# Nanobody mutations against a Micromonospora anti-sigma factor antagonist

The target is an anti-sigma factor antagonist from Micromonospora: MSVVGDRFVSMEQRDDRLHMEITVADHAVEMRATGEVDIATVGAFRSALWAAPARPALRLDLSGVSLLSAAGVRALVAAHLRVRARGGELVLLRPDPVVERVLRATGLHRVIPIVDPCSDRELVPC

The starting nanobody, numbered sequentially rather than by an antibody scheme: DVQLVESGGGLVQPGGSLRLSCAASESIAGIFFIAWYRQGPGEQRELVAVIYSDGGTEYADSVKGRFTISRDNAKNMVYLLMSNLRPEDTAVYYCNRTAGAPWGQGTQVTVSS

Co-folded model of the target and the binder:
Amino acid sequence: MSVVGDRFVSMEQRDDRLHMEITVADHAVEMRATGEVDIATVGAFRSALWAAPARPALRLDLSGVSLLSAAGVRALVAAHLRVRARGGELVLLRPDPVVERVLRATGLHRVIPIVDPCSDRELVPC
Amino acid sequence: DVQLVESGGGLVQPGGSLRLSCAASESIAGIFFIAWYRQGPGEQRELVAVIYSDGGTEYADSVKGRFTISRDNAKNMVYLLMSNLRPEDTAVYYCNRTAGAPWGQGTQVTVSS
Repeated sequence: MSVVGDRFVSMEQRDDRLHMEITVADHAVEMRATGEVDIATVGAFRSALWAAPARPALRLDLSGVSLLSAAGVRALVAAHLRVRARGGELVLLRPDPVVERVLRATGLHRVIPIVDPCSDRELVPC
Repeated sequence: DVQLVESGGGLVQPGGSLRLSCAASESIAGIFFIAWYRQGPGEQRELVAVIYSDGGTEYADSVKGRFTISRDNAKNMVYLLMSNLRPEDTAVYYCNRTAGAPWGQGTQVTVSS
């Protein structure tokens, strides 16, 4: 038994309202967010976005996000501004309709690219 | 289109202070965020500070505790108060609302002994 090692602990269960997955490749950082982004979880959301190493693209998959609070929108703004100022591009992938409505109401859809591939919108293959 | 014009730069000694101004051509009351950036010699442009319409702020780690962003909606102004300036703060400073073109002329800040 390792006293200093983490036991298996479902931190995602305690914070099951948000889980972040990150994969770093040469030309892109791929991120997936799952759960809710609100005042209680936005710290983890922001930290993951800021920790992303510089790459030409930062791709954030929002398909698992059911709630995006005003604090979450601010985290996206700051990430976008940081990445764009360095010559990169933040891209938002597959936001749920509820989240997409928030992005539209705040105007971020005109600032941050949102990608929803054609095949995902068709009931049959494009 | 809201045009943003930077001013207030200058030559200052290390440890000194400057206040930069960002004058907007239209009301800023409805603008969700405005930010300051800087670009040092041979460097990429970096985000310095963001101010949101509700008064919330965000800062780069390199300037936290030394810089303060603020806005005055009545005057259509955004300010960057820079204190305890260091040589590495030498840059052209820009304000911008989209992090994209067009960029203003910027205002030069030079910190030199």

All structures are predicted, and every outcome is computed from their interfaces rather than measured.

Trial 1. The nanobody mutations Asp54Ser and Ala99Ser together rank far lower than the starting sequence. Asp54 originally forms a salt bridge with target Arg74, while Ala99 lies against target Leu81 and Arg84, its backbone hydrogen-bonded to the latter. Serine removes a charge at one site and adds polarity at the other. Either could matter, but the variant has no reliable pose to inspect.

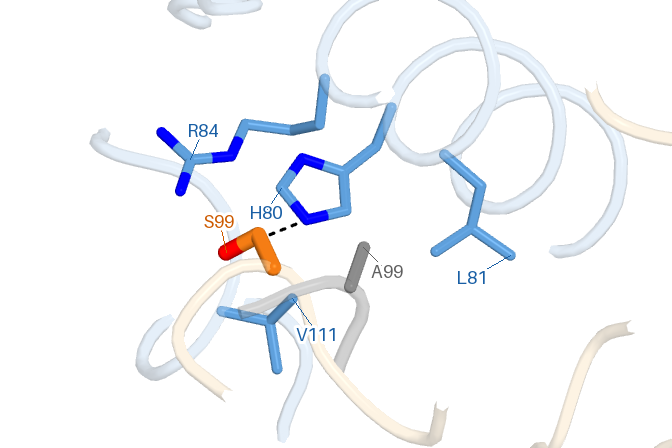
Ala99Ser beside target His80, Leu81 and Arg84, with the old side chain gray, the new one orange and target residues blue. Each close-up shows one of several predicted models, with close polar atoms joined by dashes; some don't hold up in repeat predictions, and the text doesn't count them.

Trial 2. Tyr52Ser with Glu58Leu is predicted to be severely damaging. In the parent sequence, Tyr52 rests on target Arg74 and Val77 and hydrogen-bonds to the Arg74 backbone, while Glu58 pairs with target Arg46 and touches Ala78. The mutant cannot be placed confidently, plausibly because it gives up both a broad ring and a complementary charge.

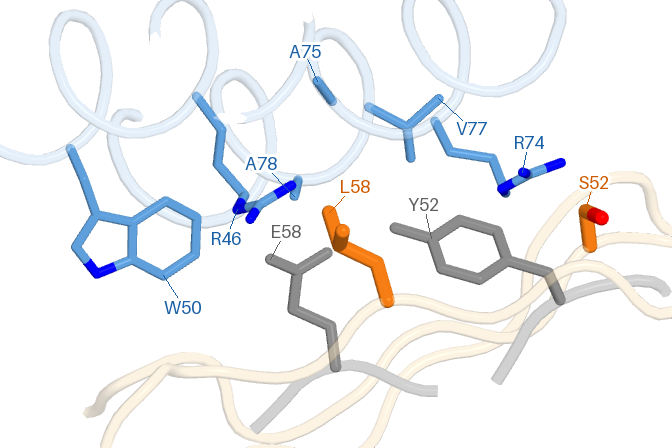
Tyr52Ser and Glu58Leu with target Arg46, Arg74, Val77 and Ala78.

Trial 3. Combining Thr98Gln and Ala99Glu lowers the ranking. Thr98 only grazes target His80, Leu81 and Arg84, whereas Ala99 makes close contact. An acid near target Arg84 looks reasonable, but no dependable complex emerges; the longer polar side chains may fit poorly beside Leu81.

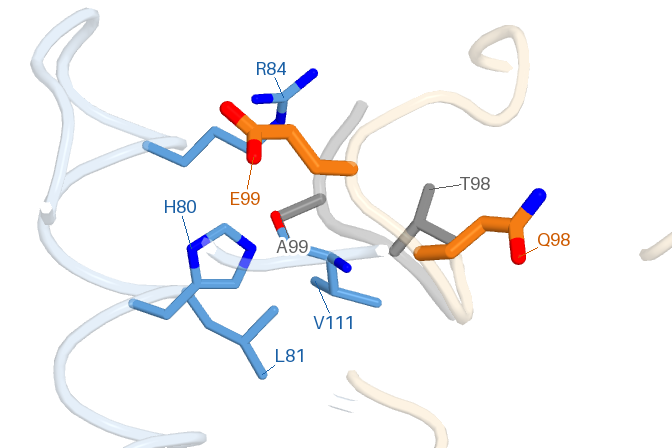
Thr98Gln and Ala99Glu overlaid on the parent pose, near target His80, Leu81 and Arg84.

Trial 4. With Phe32Tyr and Glu58Gly, the design ranks much lower. Phe32 contacts target Val73 and Leu108, a nonpolar patch that may not suit a hydroxyl, and glycine cannot replace the salt bridge to target Arg46. The new pose is uncertain, and the two effects cannot be separated.

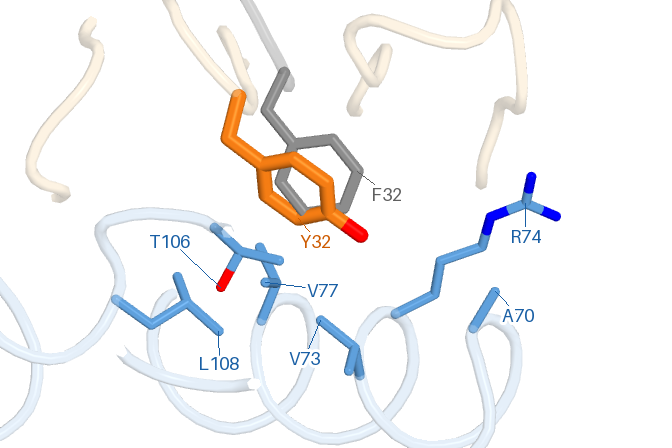
Phe32Tyr among target Val73, Val77 and Leu108.

Trial 5. Ala35Lys plus Tyr52Asp falls far below the parent sequence. Ala35 sits just within reach of target Leu81, so lysine would bring a long, charged chain toward a hydrophobic surface. Aspartate, meanwhile, removes the ring covering target Arg74 and Val77. Both explanations are inferred from the parent, since the mutant has no convincing placement.

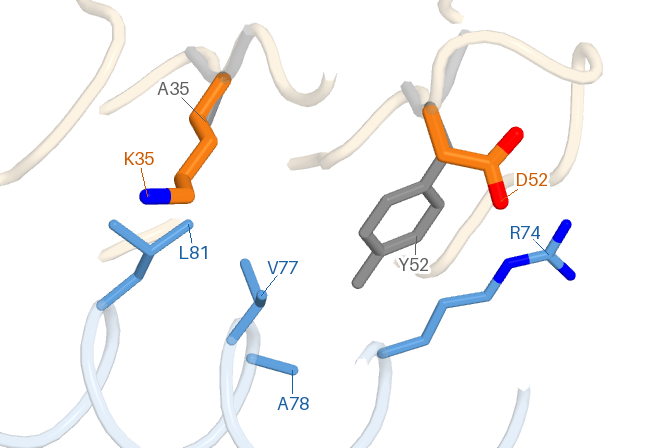
Ala35Lys and Tyr52Asp superposed on the parent pose, with target Arg74, Val77 and Leu81.

Trial 6. Val50Trp and Ala99Tyr are predicted to do heavy damage. Both original side chains are compact and meet target Leu81. Two large aromatics probably crowd that leucine, although the modelled orientation is too doubtful to show a clash.

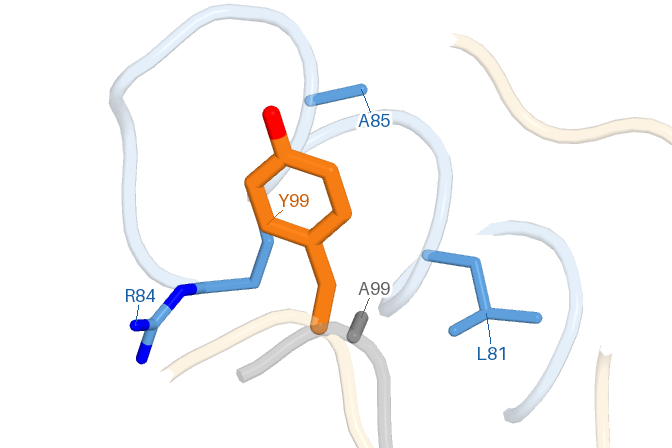
Ala99Tyr next to target Leu81, Arg84 and Ala85.

Trial 7. Pairing Phe33Val with Tyr52Ala sends the ranking sharply lower. Phe33 covers target Val77 and Leu81, and Tyr52 also leans on Val77. Shrinking both presumably strips too much surface from the target helix. No trustworthy pose results, and neither mutation can be blamed individually.

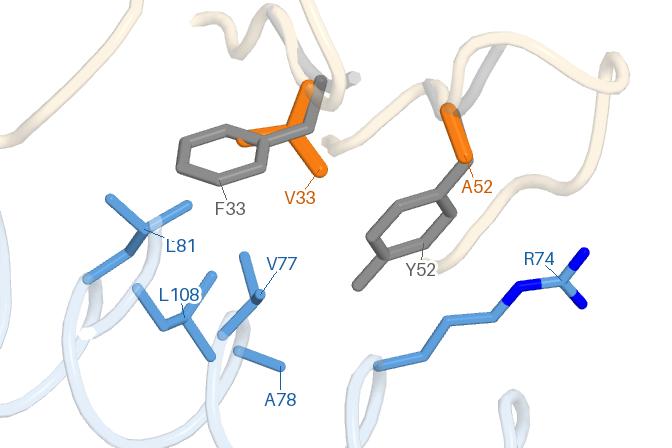
Phe33Val and Tyr52Ala laid onto the parent pose, beside target Arg74, Val77 and Leu81.

Trial 8. Ala35Tyr alone ranks lower than the parent sequence. The alanine makes only marginal contact with target Leu81, yet enlarging it leaves the complex poorly defined. A light contact need not mean spare room, and this site probably cannot hold a ring.

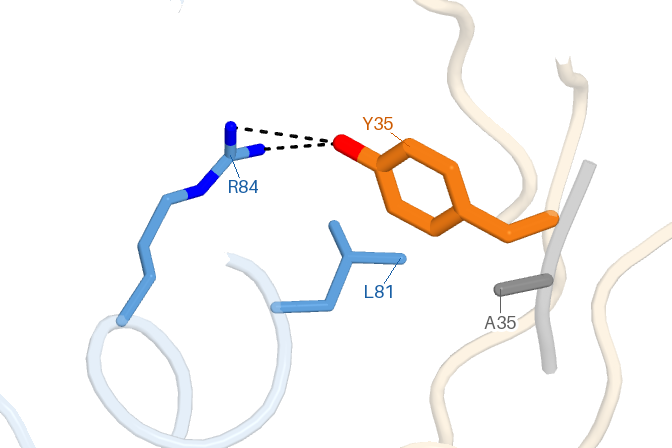
Ala35Tyr with target Leu81 and Arg84.

Trial 9. Tyr52Leu together with Ala99Met ranks far lower. Leucine is hydrophobic but lacks the flat face that tyrosine presents to target Arg74 and Val77, and methionine needs more space than alanine beside target Leu81 and Arg84. Shape may matter more than hydrophobicity here, though no reliable pose confirms it.

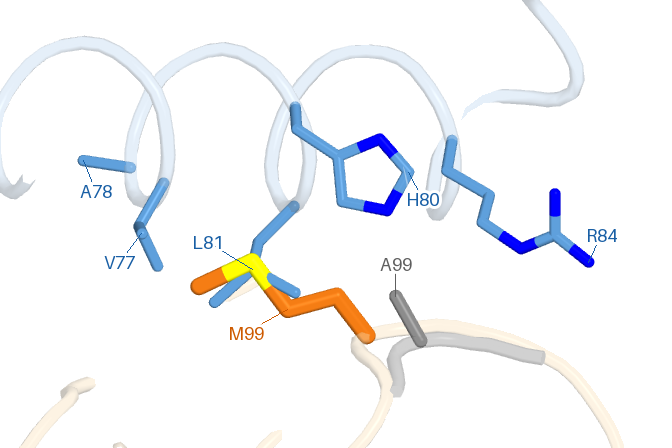
Ala99Met overlaid on the parent pose, near target His80, Leu81 and Arg84.

Trial 10. Gly100Asp is predicted to be advantageous. Glycine scarcely reaches target Arg84, whereas aspartate forms a salt bridge with it. The new charge pair apparently outweighs a lost contact between binder Tyr37 and target Leu81. Unlike the acid tried at position 99, this one leaves the small Ala99 in place. The variant becomes the parent sequence.

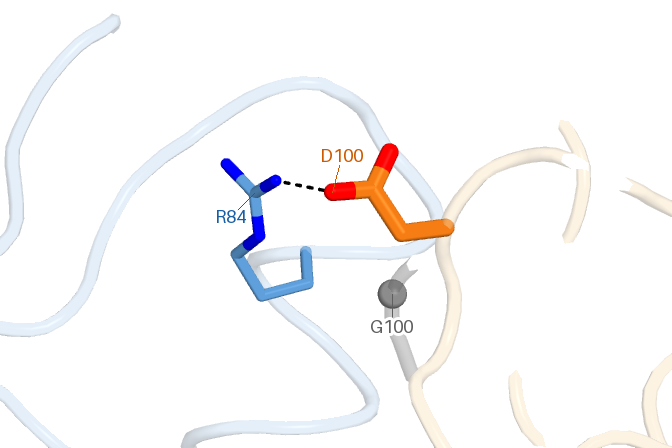
Gly100Asp and target Arg84.

Trial 11. Phe33Val with Glu58Asp ranks far higher. In the current parent, Phe33 contacts target Val77, Leu81 and Val111; valine keeps only Val77. Asp58 gives up target Ala78 but retains the Arg46 salt bridge and now also packs against that arginine. Elsewhere, binder Phe32 gains target Val77, binder Arg45 reaches target Ala85, and the backbone of binder Tyr59 hydrogen-bonds to target Arg46. The shorter side chains may let the nanobody settle more closely, but neither earns the credit alone. Both are carried forward.

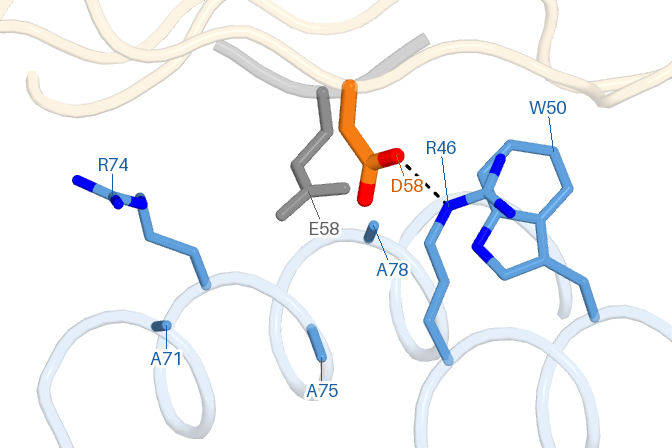
Glu58Asp with target Arg46, Trp50 and Ala78.

Trial 12. Phe32Asp and Val50Tyr drop the design far below the new parent sequence. Phe32 lies on target Val77 and Val50 on target Leu81. A charge at the first hydrophobic contact or extra bulk at the second could explain why the complex is no longer confidently predicted.

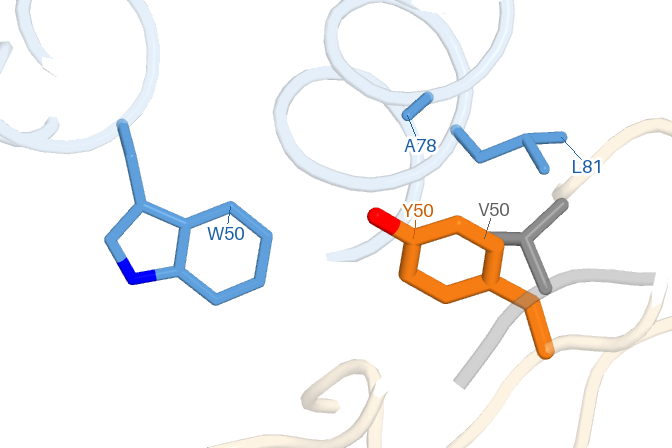
Val50Tyr among target Trp50, Ala78 and Leu81.

Trial 13. The combination of Tyr52Lys and Asp100His is predicted to be strongly damaging. Lysine replaces the ring on target Arg74 with a like charge, and histidine removes the acid paired with target Arg84. The resulting pose is unreliable, but both changes seem poorly matched to this arginine-rich surface.

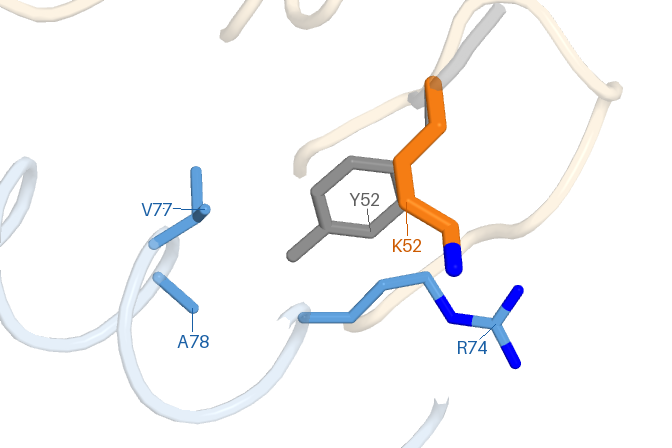
Tyr52Lys superposed on the parent pose, with target Arg74, Val77 and Ala78.

Trial 14. On its own, Ala35Thr ranks much lower. Threonine, like alanine, only brushes target Leu81, and the losses appear elsewhere: binder Arg45 leaves target Ala85, binder Leu47 leaves target Ala78, and binder Tyr59 loses its backbone bond to target Arg46. Even modest bulk here seems to shift how the nanobody sits, consistent with the lysine and tyrosine results.

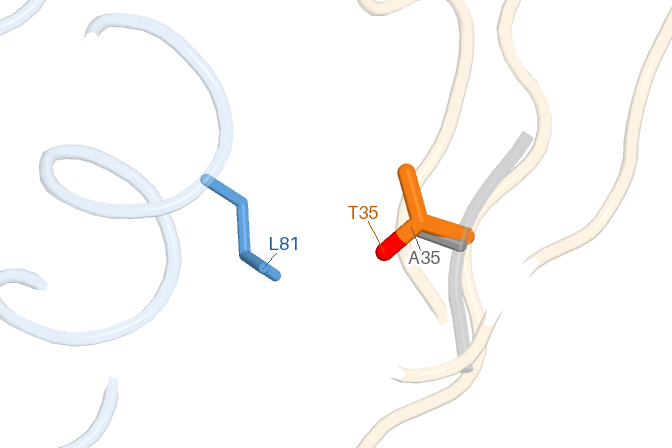
Ala35Thr beside target Leu81.

Trial 15. Thr98Val is predicted to be very damaging. Valine turns glancing contacts into packing against target Leu81 and Val111, but binder Ala99 comes away from target Leu81 and Ala85, and binder Arg45 also loses Ala85. The local hydrophobic gain appears to cost the fit of the neighbouring residues.

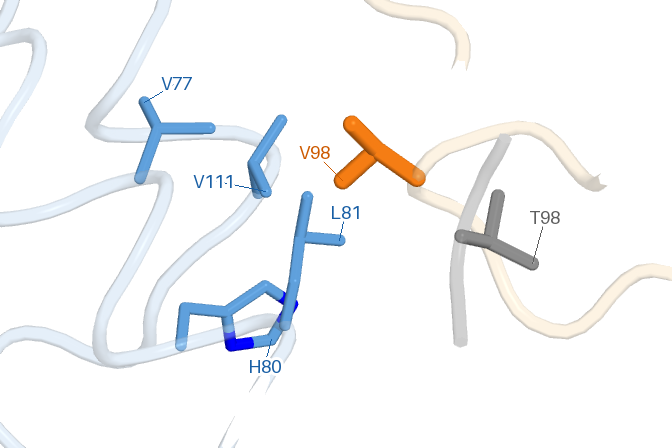
Thr98Val with target His80, Leu81 and Val111.

Trial 16. Gly56Tyr with the reversion Asp100Gly ranks far lower. Tyrosine lies against target Arg74, which glycine hardly reached, and the backbone of binder Thr98 gains a hydrogen bond to target His80. However, the salt bridge to target Arg84 disappears, and binder Phe32, Leu47 and Tyr59 lose their contacts with target Val77, Trp50 and Arg46, respectively. Trial 10 suggests that the missing acid explains at least part of the fall.

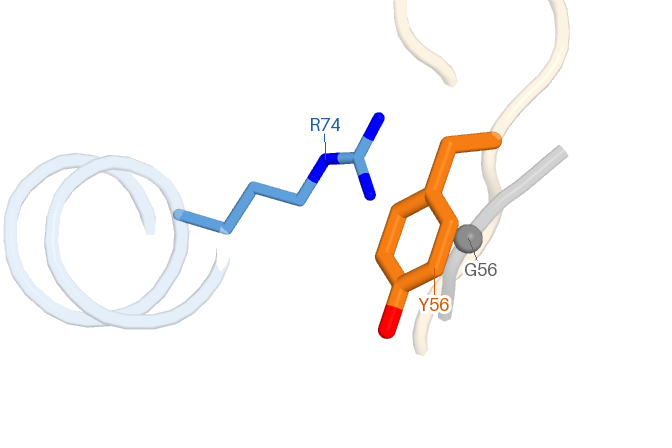
Gly56Tyr next to target Arg74.

Trial 17. Tyr59Phe is predicted to be tolerated, leaving the ranking essentially unchanged. This residue bonds to target Arg46 through its backbone, which probably explains why the hydroxyl is dispensable. Binder Val50 loses contact with target Leu81 at no evident cost. The parent sequence keeps Tyr59.

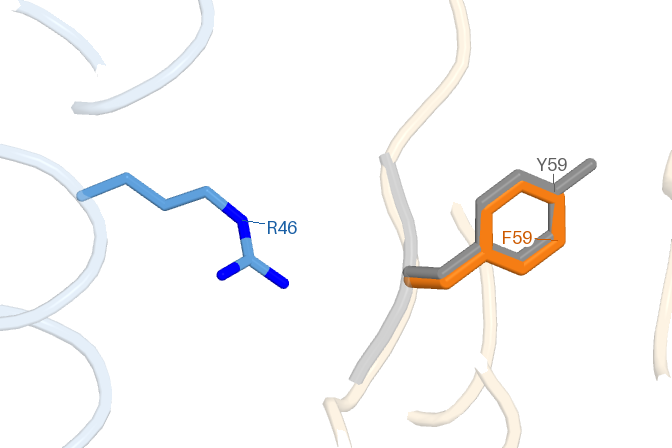
Tyr59Phe and target Arg46.

Trial 18. Tyr52Lys, this time with Arg97Glu, ranks far below the parent sequence. Binder Arg97 only skims target Leu81, so its contacts say little about the charge reversal. Lysine again removes the aromatic face from target Arg74 and Val77, a likely contributor, and no credible pose is found.

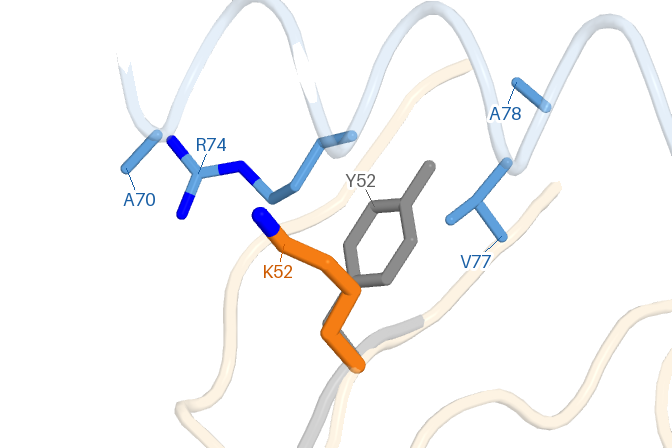
Tyr52Lys laid onto the parent pose, near target Ala70, Arg74 and Val77.

Trial 19. Tyr52Phe with Tyr59Asn ranks higher, and both mutations are kept. Phenylalanine loses the hydrogen bond to the target Arg74 backbone but still covers Arg74 and Val77, suggesting that the ring is what matters at position 52. Asn59 preserves the backbone bond to target Arg46, while binder Val50 loses target Leu81. These contacts do not explain the gain.

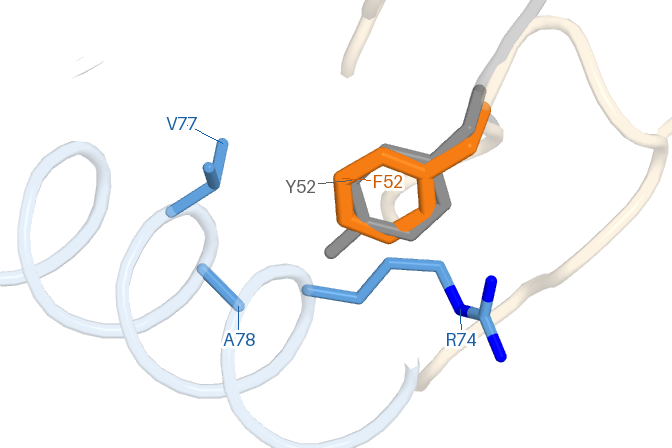
Tyr52Phe with target Arg74, Val77 and Ala78.

The best design carries Phe33Val, Tyr52Phe, Glu58Asp, Tyr59Asn and Gly100Asp. It ranks far higher than the start and has a confidently predicted interface.

Its sequence is: DVQLVESGGGLVQPGGSLRLSCAASESIAGIFVIAWYRQGPGEQRELVAVIFSDGGTDNADSVKGRFTISRDNAKNMVYLLMSNLRPEDTAVYYCNRTADAPWGQGTQVTVSS

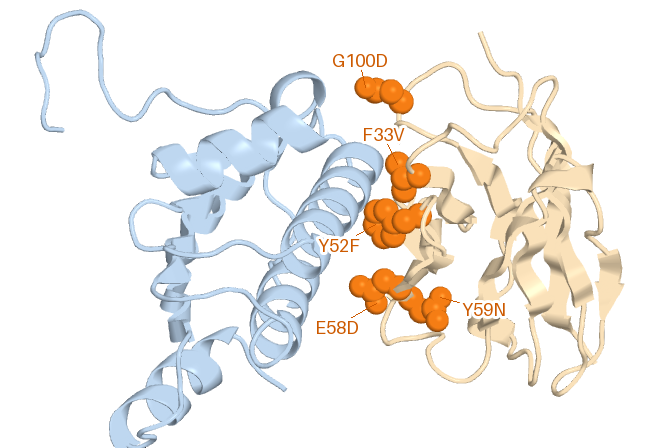
The final complex, with the target pale blue, the binder pale orange and side chains that differ from the start as orange spheres.

The predictions favor a binder that covers the hydrophobic helical face at target Val77, Ala78, Leu81 and Ala85 and meets the surrounding arginines with acids. Binder Asp54 pairs with target Arg74, Asp58 and Asp61 with Arg46, and Asp100 with Arg84; only the last pairing is tested by an isolated mutation. Binder Phe32, Val33, Tyr37, Leu47, Phe52 and Ala99 supply the packing on the helix, while Leu47, Asp58 and Ala60 meet target Trp50.

On the binder, the favored pattern is an aromatic ring at 52, alanine at 35 and threonine at 98. Position 59 acts through its backbone and accepts different side chains. Paired mutations also suggest keeping 32 hydrophobic and 50 and 99 compact. The predictions argue against added bulk around target Leu81, positive charge facing target Arg74, removal of the acids, and new local contacts that come at the expense of the wider fit.